Fitting a minibinder to glucose-1-phosphate thymidylyltransferase

The surface that the binder covers on this bacterial glucose-1-phosphate thymidylyltransferase is a run of strands rich in leucine, isoleucine and valine, bordered by loops that carry charged side chains. The binder, 76 residues long, lays two helices across it. All structures and changes in binding described here are predicted by computation, and none has been measured.

Target sequence: MMPSGWMRDGFEVVCNDSGKGKFEICINGEFVPQASLVCAGAVFTDDRIQIGKGVFIESGAMIKGPSIIGDYTEIRQGAYVRGDCLIGKNCVIGHTTEVKHSVFLNGSRAGHFAYIGDSILGRGVNLGAGTKLANLRFISGTVSIKIEGSLIDTGRRKLGALLGDNAQTGCNSVTNPGTLVALDSIIAPNTTVRPGLYAPCSVIR

Starting binder sequence: IFRYLFLLLLEIVERMFAKFSSSNGDEEEEKKSVKEFFKDALLFMEIMEKISKFNGSEKSEEKIEKLIQKLEEKYS

Co-folded model of the target and the binder:
């Protein structure tokens, strides 16, 4: 539910505060450089949402709580933040990108039509357009991953990818549930990544 | 209460990934570090879920705080 009375002379979000949290947003016609801007038509589905300073949220975005949106992050038109999301500073949740139960560390970006579920993106990660971090196996059962010859049963029905700092994915890449890609690695465009551990500085094709 | 816990988790995960990213030792040492990191990441994801589903119970709150403290101490 959106609070009444905000959107007077600009884009404001005022979360009703019963001791839980508040949102303070920019005023239309008066750009405050460190204030956040929420465009008309953005939808917030509950009050368990913390928005940092300098955040820009475009029309058509839908944000569910509980979620944190860090300073200077952009939530672009049509983005869908499905709750249980920790979004750091200077991130981009781009046009029609969907994120659930996931972490974006500072500077990470998913600019176009991506799906991120049950995943953690390291600092400066960039997801090419159309990247899907799949989080649910075709076959029933929990997600397992092999590390150092040992098979680790995560006990989780859903788990996406853990992408180390500065990892990059090419357009239309897909990671299978339980993919761990260490820092500075690159996934080539249109690649399907098998579950498992990939060493630092890997080129995955 | 969720705000404080989530902001704390965000700080913790930054330190977890910084430590993981800076460990570029020999292959064997690196593999051990990755296994430990992965287990901590699974715990982290579990804690996020618990906060998200928090029902207000004092027992649940205490359990969540203990788990967070474990990670915080490890990555302080």
């Amino acid at each position: 539910m959106m609070p009444s009375g905000w959107m007077r002379d600009g884009f404001e979000v005022v979360c009703n505060d019963s001791g839980k949290g508040k949102f303070e947003i920019c005023i239309n016609g008066e750009f405050v450089p460190q204030a956040s801007l929420v465009c008309a038509g953005a939808v917030f589905t509950d009050d368990r949402i913390q928005i940092g300073k300098g955040v820009f949220i475009e029309s058509g975005a839908m944000i569910k709580g509980p979620s944190i949106i860090g300073d200077y992050t952009e939530i672009r038109q049509g983005a869908y933040v499905r709750g249980d999301c920790l979004i750091g500073k200077n991130c981009v949740i781009g046009h029609t990108t969907e994120v659930k139960h996931s972490v974006f560390l500072n500077g990470s970006r998913a600019g176009h039509f991506a799906y991120i579920g049950d995943s953690i993106l390291g600092r400066g990660v960039n997801l090419g357009a159309g990247t899907k971090l799949a989080n649910l196996r075709f076959i029933s059962g929990t997600v397992s991953i092999k590390i150092e010859g040992s098979l680790i049963d995560t006990g989780r029905r859903k788990l996406g990818a853990l992408l180390g700092d500065n990892a990059q994915t090419g357009c239309n890449s897909v990671t299978n549930p339980g993919t761990l890609v260490a820092l500075d690695s690159i996934i080539a465009p249109n690649t399907t990544v098998r579950p498992g551990l990939y060493a630092p500085c890997s080129v995955i094709r | 209460i969720f705000r404080y816990l989530f902001l704390l988790l965000l700080e913790i995960v930054e330190r977890m990934f910084a430590k993981f990213s800076s460990s570029n030792g020999d292959e064997e040492e690196e593999k051990k570090s990755v296994k430990e990191f992965f287990k901590d990441a699974l715990l982290f994801m579990e804690i996020m879920e618990k906060i998200s589903k928090f029902n207000g119970s004092e027992k649940s709150e205490e359990k969540i705080e203990k788990l967070i403290q474990k990670l915080e101490e490890k990555y302080s």

Each step makes one or more edits to the baseline, the best binder so far, and is compared with it. The starting design is the first baseline.

Real talk, is K32E bad news for binding?

Prediction: Yes, binding suffers. The binder's K32, in helix 2, makes a backbone hydrogen bond to the target's E148, and with glutamate there the binder cannot be placed with confidence. The backbone could in principle still make that bond, so a likelier cause is the new negative charge beside an acidic target residue. The edit is dropped.

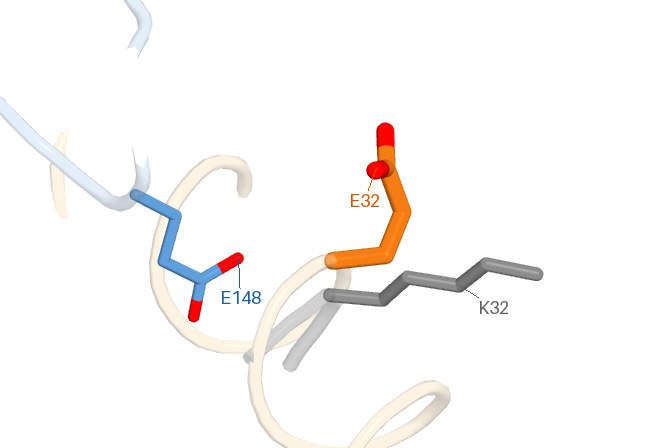
K32E beside the target's E148, with the old side chain in gray, the new one in orange and target residues in blue. In every panel, a dashed line is a polar contact in that particular model; only those that persist from model to model count as bonds in the text.

Is F2D expected to be affinity-enhancing or affinity-reducing?

Prediction: Expected to be reducing. At the start of helix 1, the binder's F2 rests against the target's R48, I49 and P66, while aspartate keeps no consistent contact. A short, charged side chain probably cannot cover this patch as a ring does, even with an arginine nearby. F2 stays.

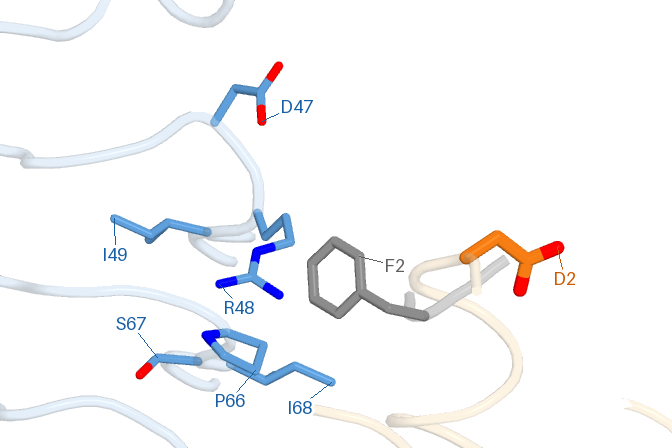
F2D with the target's R48, I49 and P66.

I hope you don't mind my asking, but do E30Q, K32M and F38H reduce how well the binder holds onto the target?

Prediction: Yes, the hold is greatly reduced, and no reliable binding arrangement emerges. In helix 2 of the baseline, E30 has no lasting target contact and K32 bonds to the target's E148. The binder's F38 nestles among the target's I145, I147, I152, T154, L159, L162 and L180. Polar histidine in that greasy pocket is the natural suspect, though the edits are not tested apart. None is kept.

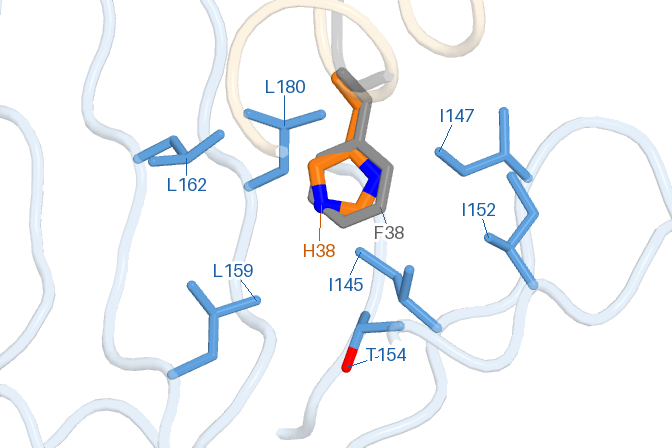
F38H, laid onto the earlier design's pose, among the target's I145, I147, I152, L159 and L162.

Are F6V, F44I and M45I bad news for binding?

Prediction: Yes, binding suffers badly, and the binder's position becomes uncertain. Its F6, in helix 1, ordinarily covers the target's P66, I68 and L86. In helix 2, F44 meets the target's L86 and V103, and M45 meets H101, D118 and I120. All the replacements branch close to the backbone, which may strain the helices or alter the fit, but no single edit can be blamed. The baseline stands.

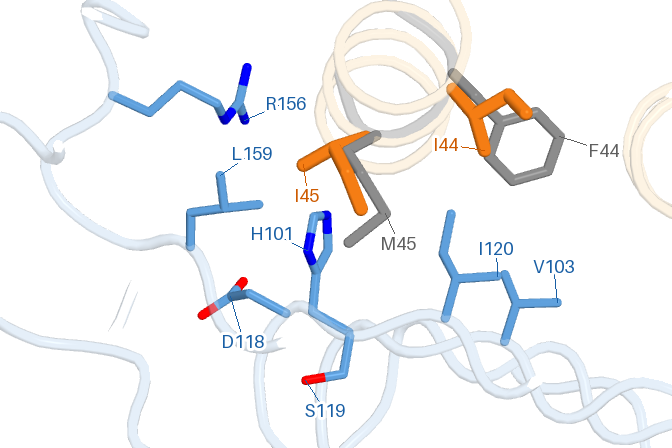
M45I and F44I near the target's H101, V103, D118 and I120.

Are K31L, F38Q and M45W expected to enhance affinity or reduce it?

Prediction: Expected to reduce it sharply, with no dependable model of the complex. In helix 2 of the baseline, K31 leans on the target's E148, F38 fills the hydrophobic pocket and M45 lies by the target's H101 and I120. Glutamine may be too polar for the pocket, or tryptophan too bulky for its site. The set is discarded.

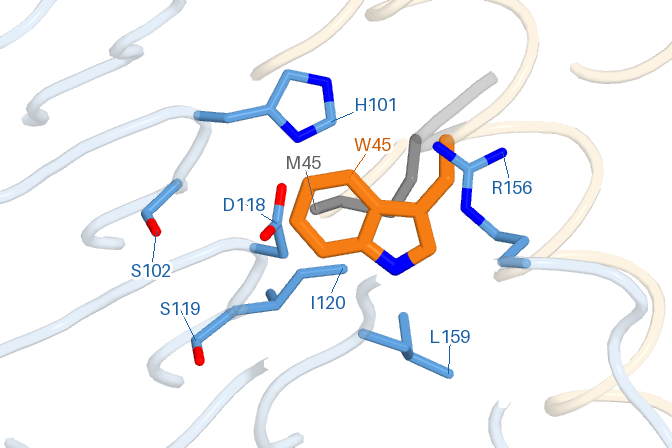
M45W with the target's H101, D118 and I120.

May I ask whether M48L loosens the binder's hold on the target?

Prediction: Yes, the hold is far weaker, and the binder finds no clear resting place. Its M48, in helix 2, lies across the target's D84, L86 and V103. Leucine is also hydrophobic, but it is branched and has less reach, so this site may need methionine's slender, flexible shape. M48 stays.

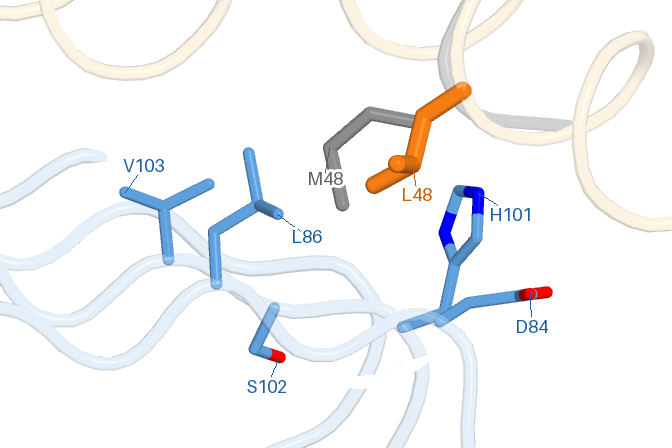
M48L with the target's D84, L86 and V103.

Real talk, is R3W bad news for binding?

Prediction: Yes, binding suffers severely, and the modelled placement is unreliable. The binder's R3, in helix 1, lies against the target's Q50. A rigid ring may suit this polar edge less well than a flexible, charged chain, though that contact alone hardly explains so large a loss. The edit is dropped.

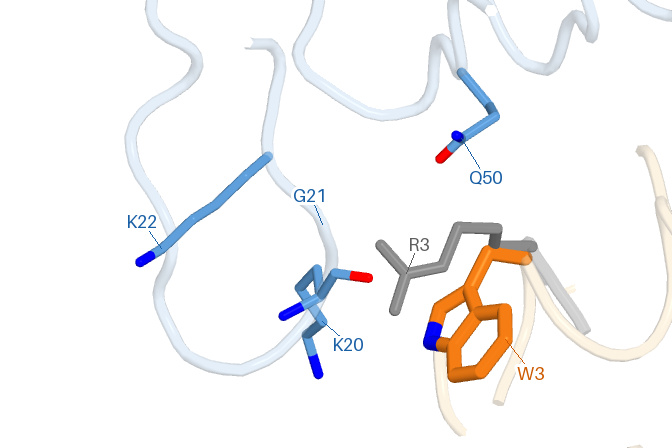
R3W, laid onto the earlier design's pose, near the target's K20, K22 and Q50.

Is F2L expected to be affinity-enhancing or affinity-reducing?

Prediction: Expected to be strongly reducing, with the binder's position left unresolved. Leucine keeps binder position 2 hydrophobic but removes the flat ring that covers the target's R48, I49 and P66. Taken with F2D, this suggests that the patch favors an aromatic face. The contacts do not explain why leucine fares worse than aspartate. F2 remains.

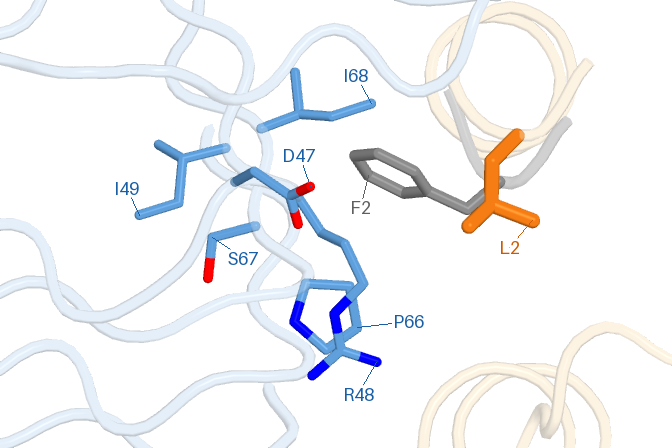
F2L with the target's R48, I49 and P66.

If you don't mind my asking, do F2L, F17E and K35L reduce the binder's hold?

Prediction: Yes, the hold is much reduced, and no trustworthy complex forms. F17E puts a charge where helix 1 meets the target's L105, I120 and G122. K35L, in helix 2, removes a lysine that touches the target's I147 and hydrogen-bonds to S150. Since F2L causes a large predicted loss alone, the effect of the other edits cannot be read. None is carried forward.

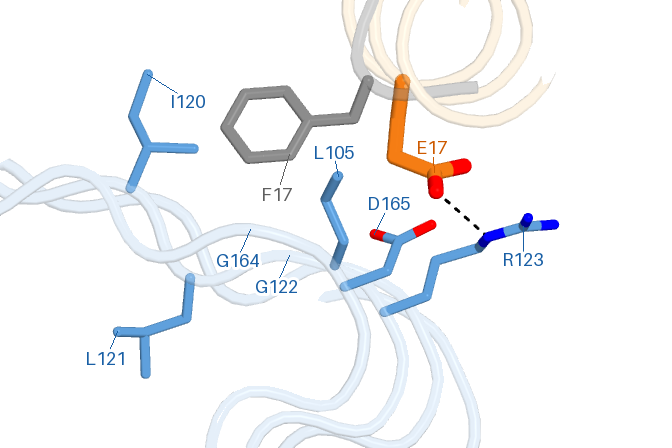
F17E with the target's L105, I120 and G122.

Are L10G, M48Y and E49Q bad news for binding?

Prediction: Yes, binding suffers heavily, and the binder's placement is in doubt. Its L10 only grazes the target around L86 and V103, but glycine could destabilize helix 1. In helix 2, tyrosine may crowd the site that M48 occupies, and glutamine cannot keep E49's salt bridge to the target's R156. Any of these could contribute, and the baseline is unchanged.

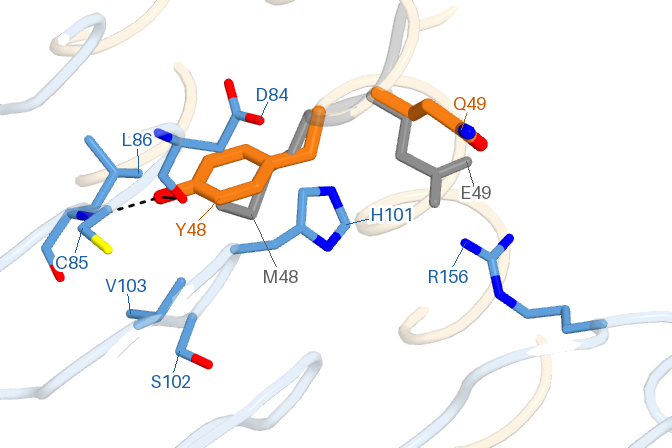
M48Y and E49Q with the target's D84, L86, V103 and R156.

Is F44V expected to enhance affinity or reduce it?

Prediction: Expected to enhance it greatly. The binder's F44 presses against the target's L86 and V103, whereas valine merely brushes I120. Elsewhere, the binder's L9 reaches the target's L86, V34 reaches I147 and R3 gains a hydrogen bond to Q50, while F38 loses touch with L180. Removing the bulky ring may let both helices settle better. Isoleucine is smaller too, but its earlier poor showing came with other edits. F44V joins the baseline.

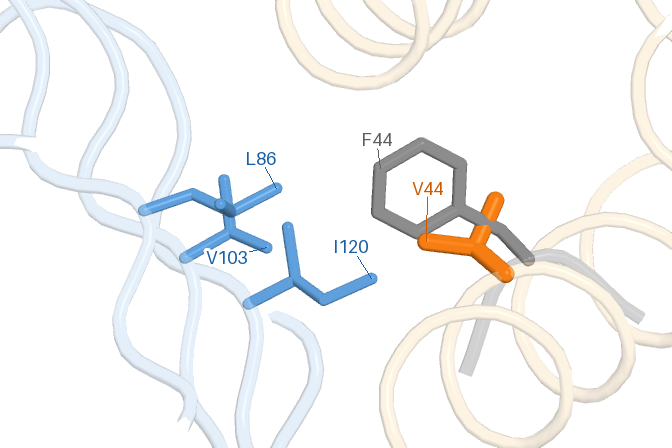
F44V with the target's L86, V103 and I120.

May I ask whether L7Y, K31A and E49V reduce how well the binder holds on?

Prediction: Yes, the hold is reduced. The binder's Y7, in helix 1, keeps leucine's contact with the target's I68 and adds Q50, and A31 still touches the target's E148. Valine at binder position 49 stays against the target's H101 but loses the salt bridge to R156. The binder's S21 also loses its hydrogen bond to the target's D165. Lost polar bonds may outweigh the new packing, though no edit is isolated. The set is dropped.

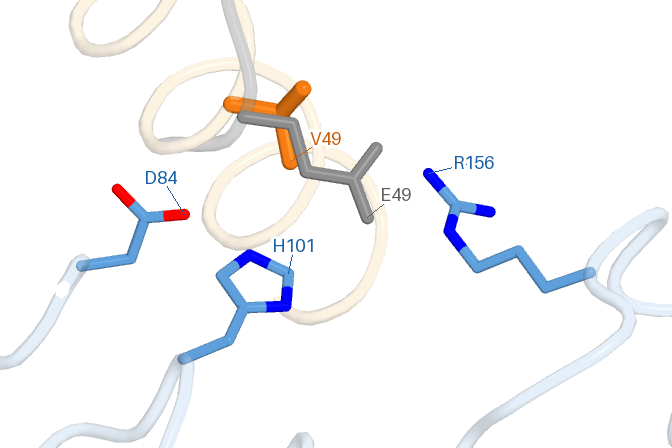
E49V with the target's D84, H101 and R156.

Real talk, is F17Y bad news for binding?

Prediction: No, it's neutral news, with binding about the same. Like phenylalanine, the binder's Y17 lies against the target's L105, I120 and G122, and it adds a hydrogen bond to the backbone of I120. That bond may only repay the cost of taking the hydroxyl out of water. The baseline keeps F17.

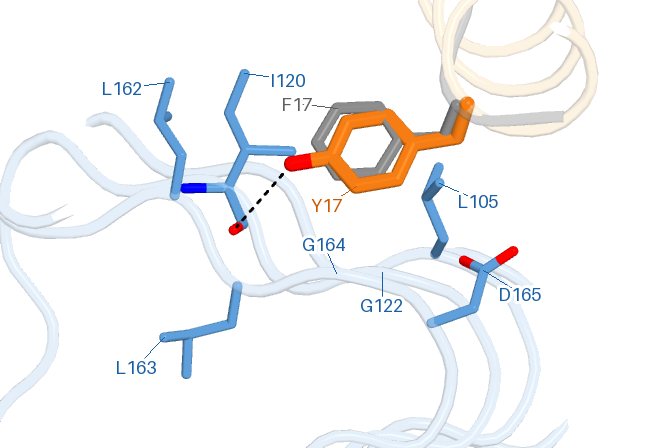
F17Y with the target's L105, I120 and G122.

Are A18E, E49R and S52A expected to be affinity-enhancing or affinity-reducing?

Prediction: Expected to be strongly reducing, with no convincing arrangement of the complex. In the baseline, A18 of helix 1 skims the target's R123, while in helix 2 E49 pairs with the target's R156 and S52 hydrogen-bonds to its D84. E49R sets a positive charge against another, a plausible cause that is not tested alone. None of the edits is kept.

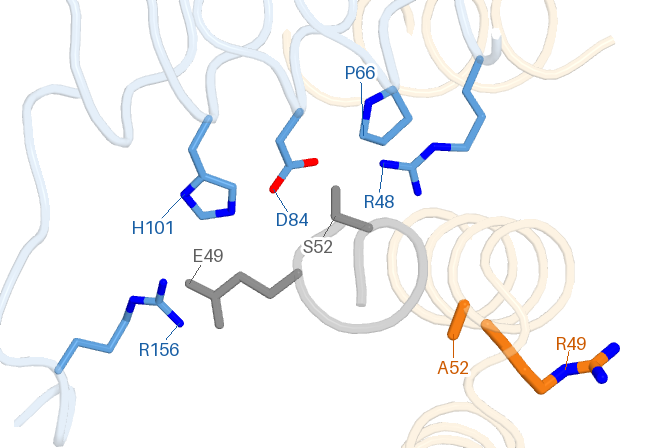
S52A and E49R, laid onto the earlier design's pose, with the target's R48, D84, H101 and R156.

I hope you don't mind my asking, but does L9R weaken the hold?

Prediction: Yes, the hold is weaker. The binder's L9, in helix 1, touches the target's L86, and arginine finds no stable partner. The binder's E14 gains contact with the target's L105, but its L7 leaves I68, and its R3 and S21 lose their hydrogen bonds to Q50 and D165. A charge beside this hydrophobic strand seems to shift the helix. L9 stays.

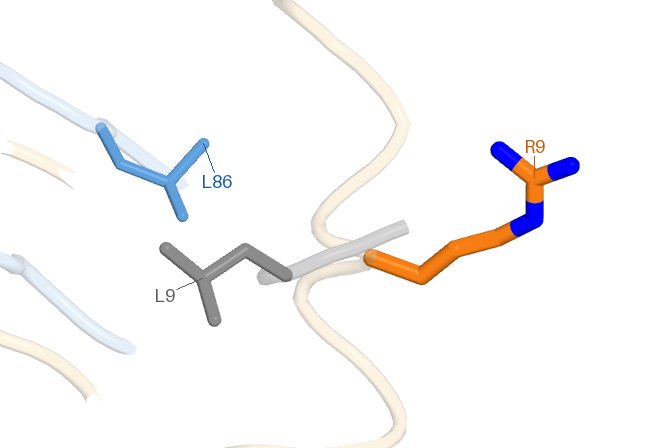
L9R beside the target's L86.

Is S52Y bad news for binding?

Prediction: Yes, binding suffers. Tyrosine at this helix 2 position keeps serine's backbone hydrogen bond to the target's R48 and its contacts with P66 and D84, but loses the hydrogen bond to D84. The lost bond or the added bulk against the target's loops could be responsible. S52 stays.

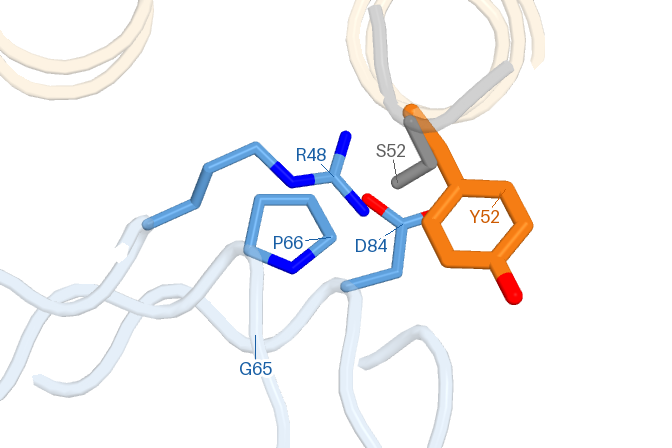
S52Y with the target's R48, P66 and D84.

Are F2W, M45L and E46A expected to enhance affinity or reduce it?

Prediction: Expected to enhance it. The binder's W2 keeps the target's R48, I49 and P66 and extends to Q50 and I68. In helix 2, L45 retains methionine's contacts, and A46, like glutamate, only skims the target's R156. The binder's V44 closes on the target's I120, while its E49 loses both H101 and the salt bridge to R156. The broader ring is an appealing explanation, but the credit belongs to the set. All three edits enter the baseline.

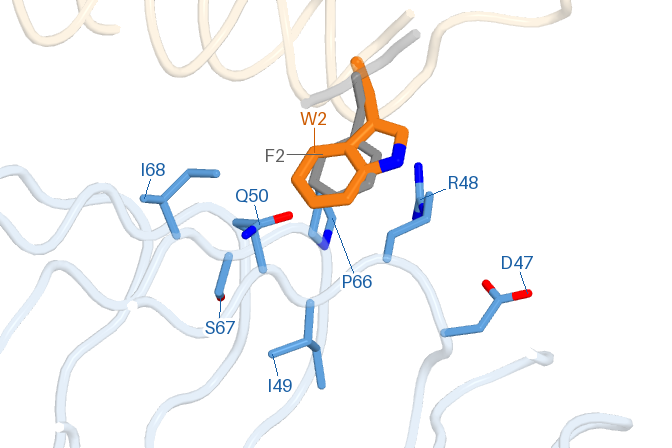
F2W with the target's R48, I49, Q50, P66 and I68.

May I ask whether F6M, A46D and S52A reduce the binder's hold?

Prediction: No, the hold is about the same. The binder's M6 covers the target's P66, I68 and L86, as phenylalanine does, and D46 forms a salt bridge with the target's R156. Alanine at binder position 52 gives up serine's hydrogen bond to the target's D84, while the binder's E49 gains a backbone bond to that residue. Gains and losses may cancel, but S52A is evidently tolerable in this company, which suggests that bulk matters more for S52Y than the lost bond. The baseline stands.

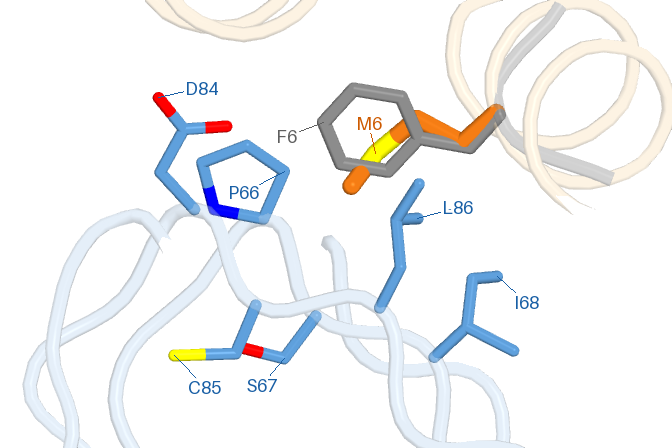
F6M with the target's P66, I68 and L86.

The best design overall carries F2W, F44V, M45L and E46A. It is predicted to bind far better than the starting design, and its interface is modelled with confidence.

Final binder sequence: IWRYLFLLLLEIVERMFAKFSSSNGDEEEEKKSVKEFFKDALLVLAIMEKISKFNGSEKSEEKIEKLIQKLEEKYS

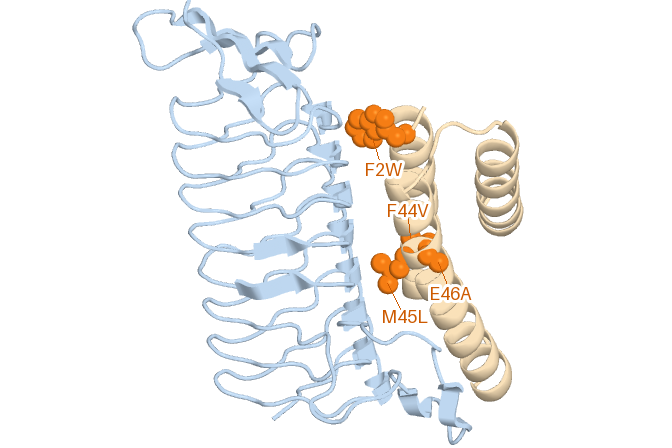
The whole final complex, with the target in pale blue, the binder in pale orange and side chains that differ from the start as orange spheres.

What does this target want from a binder?

Along helix 1, the predictions favor an aromatic ring at position 2 over the target's R48, I49 and P66, and arginine at 3 beside its Q50. They favor hydrophobic side chains at binder positions 6 and 9 against the target's L86, with methionine tolerated at 6 in combination. Phenylalanine and tyrosine serve about equally at position 17.

Along helix 2, they favor keeping F38 in the pocket around the target's I145, I147 and L159, although its polar replacements appear only alongside other edits. Binder position 44 does much better with valine than phenylalanine, the clearest single gain. Leucine or methionine fits at 45, slender methionine at 48, and a small side chain at 52. A salt bridge to the target's R156 appears optional.

The predictions argue against leucine or aspartate at binder position 2, tryptophan at 3, arginine at 9, glutamate at 32, leucine at 48 and tyrosine at 52. Overall they favor hydrophobic side chains shaped to each site, and an extra hydrogen bond or salt bridge does not by itself promise a better design.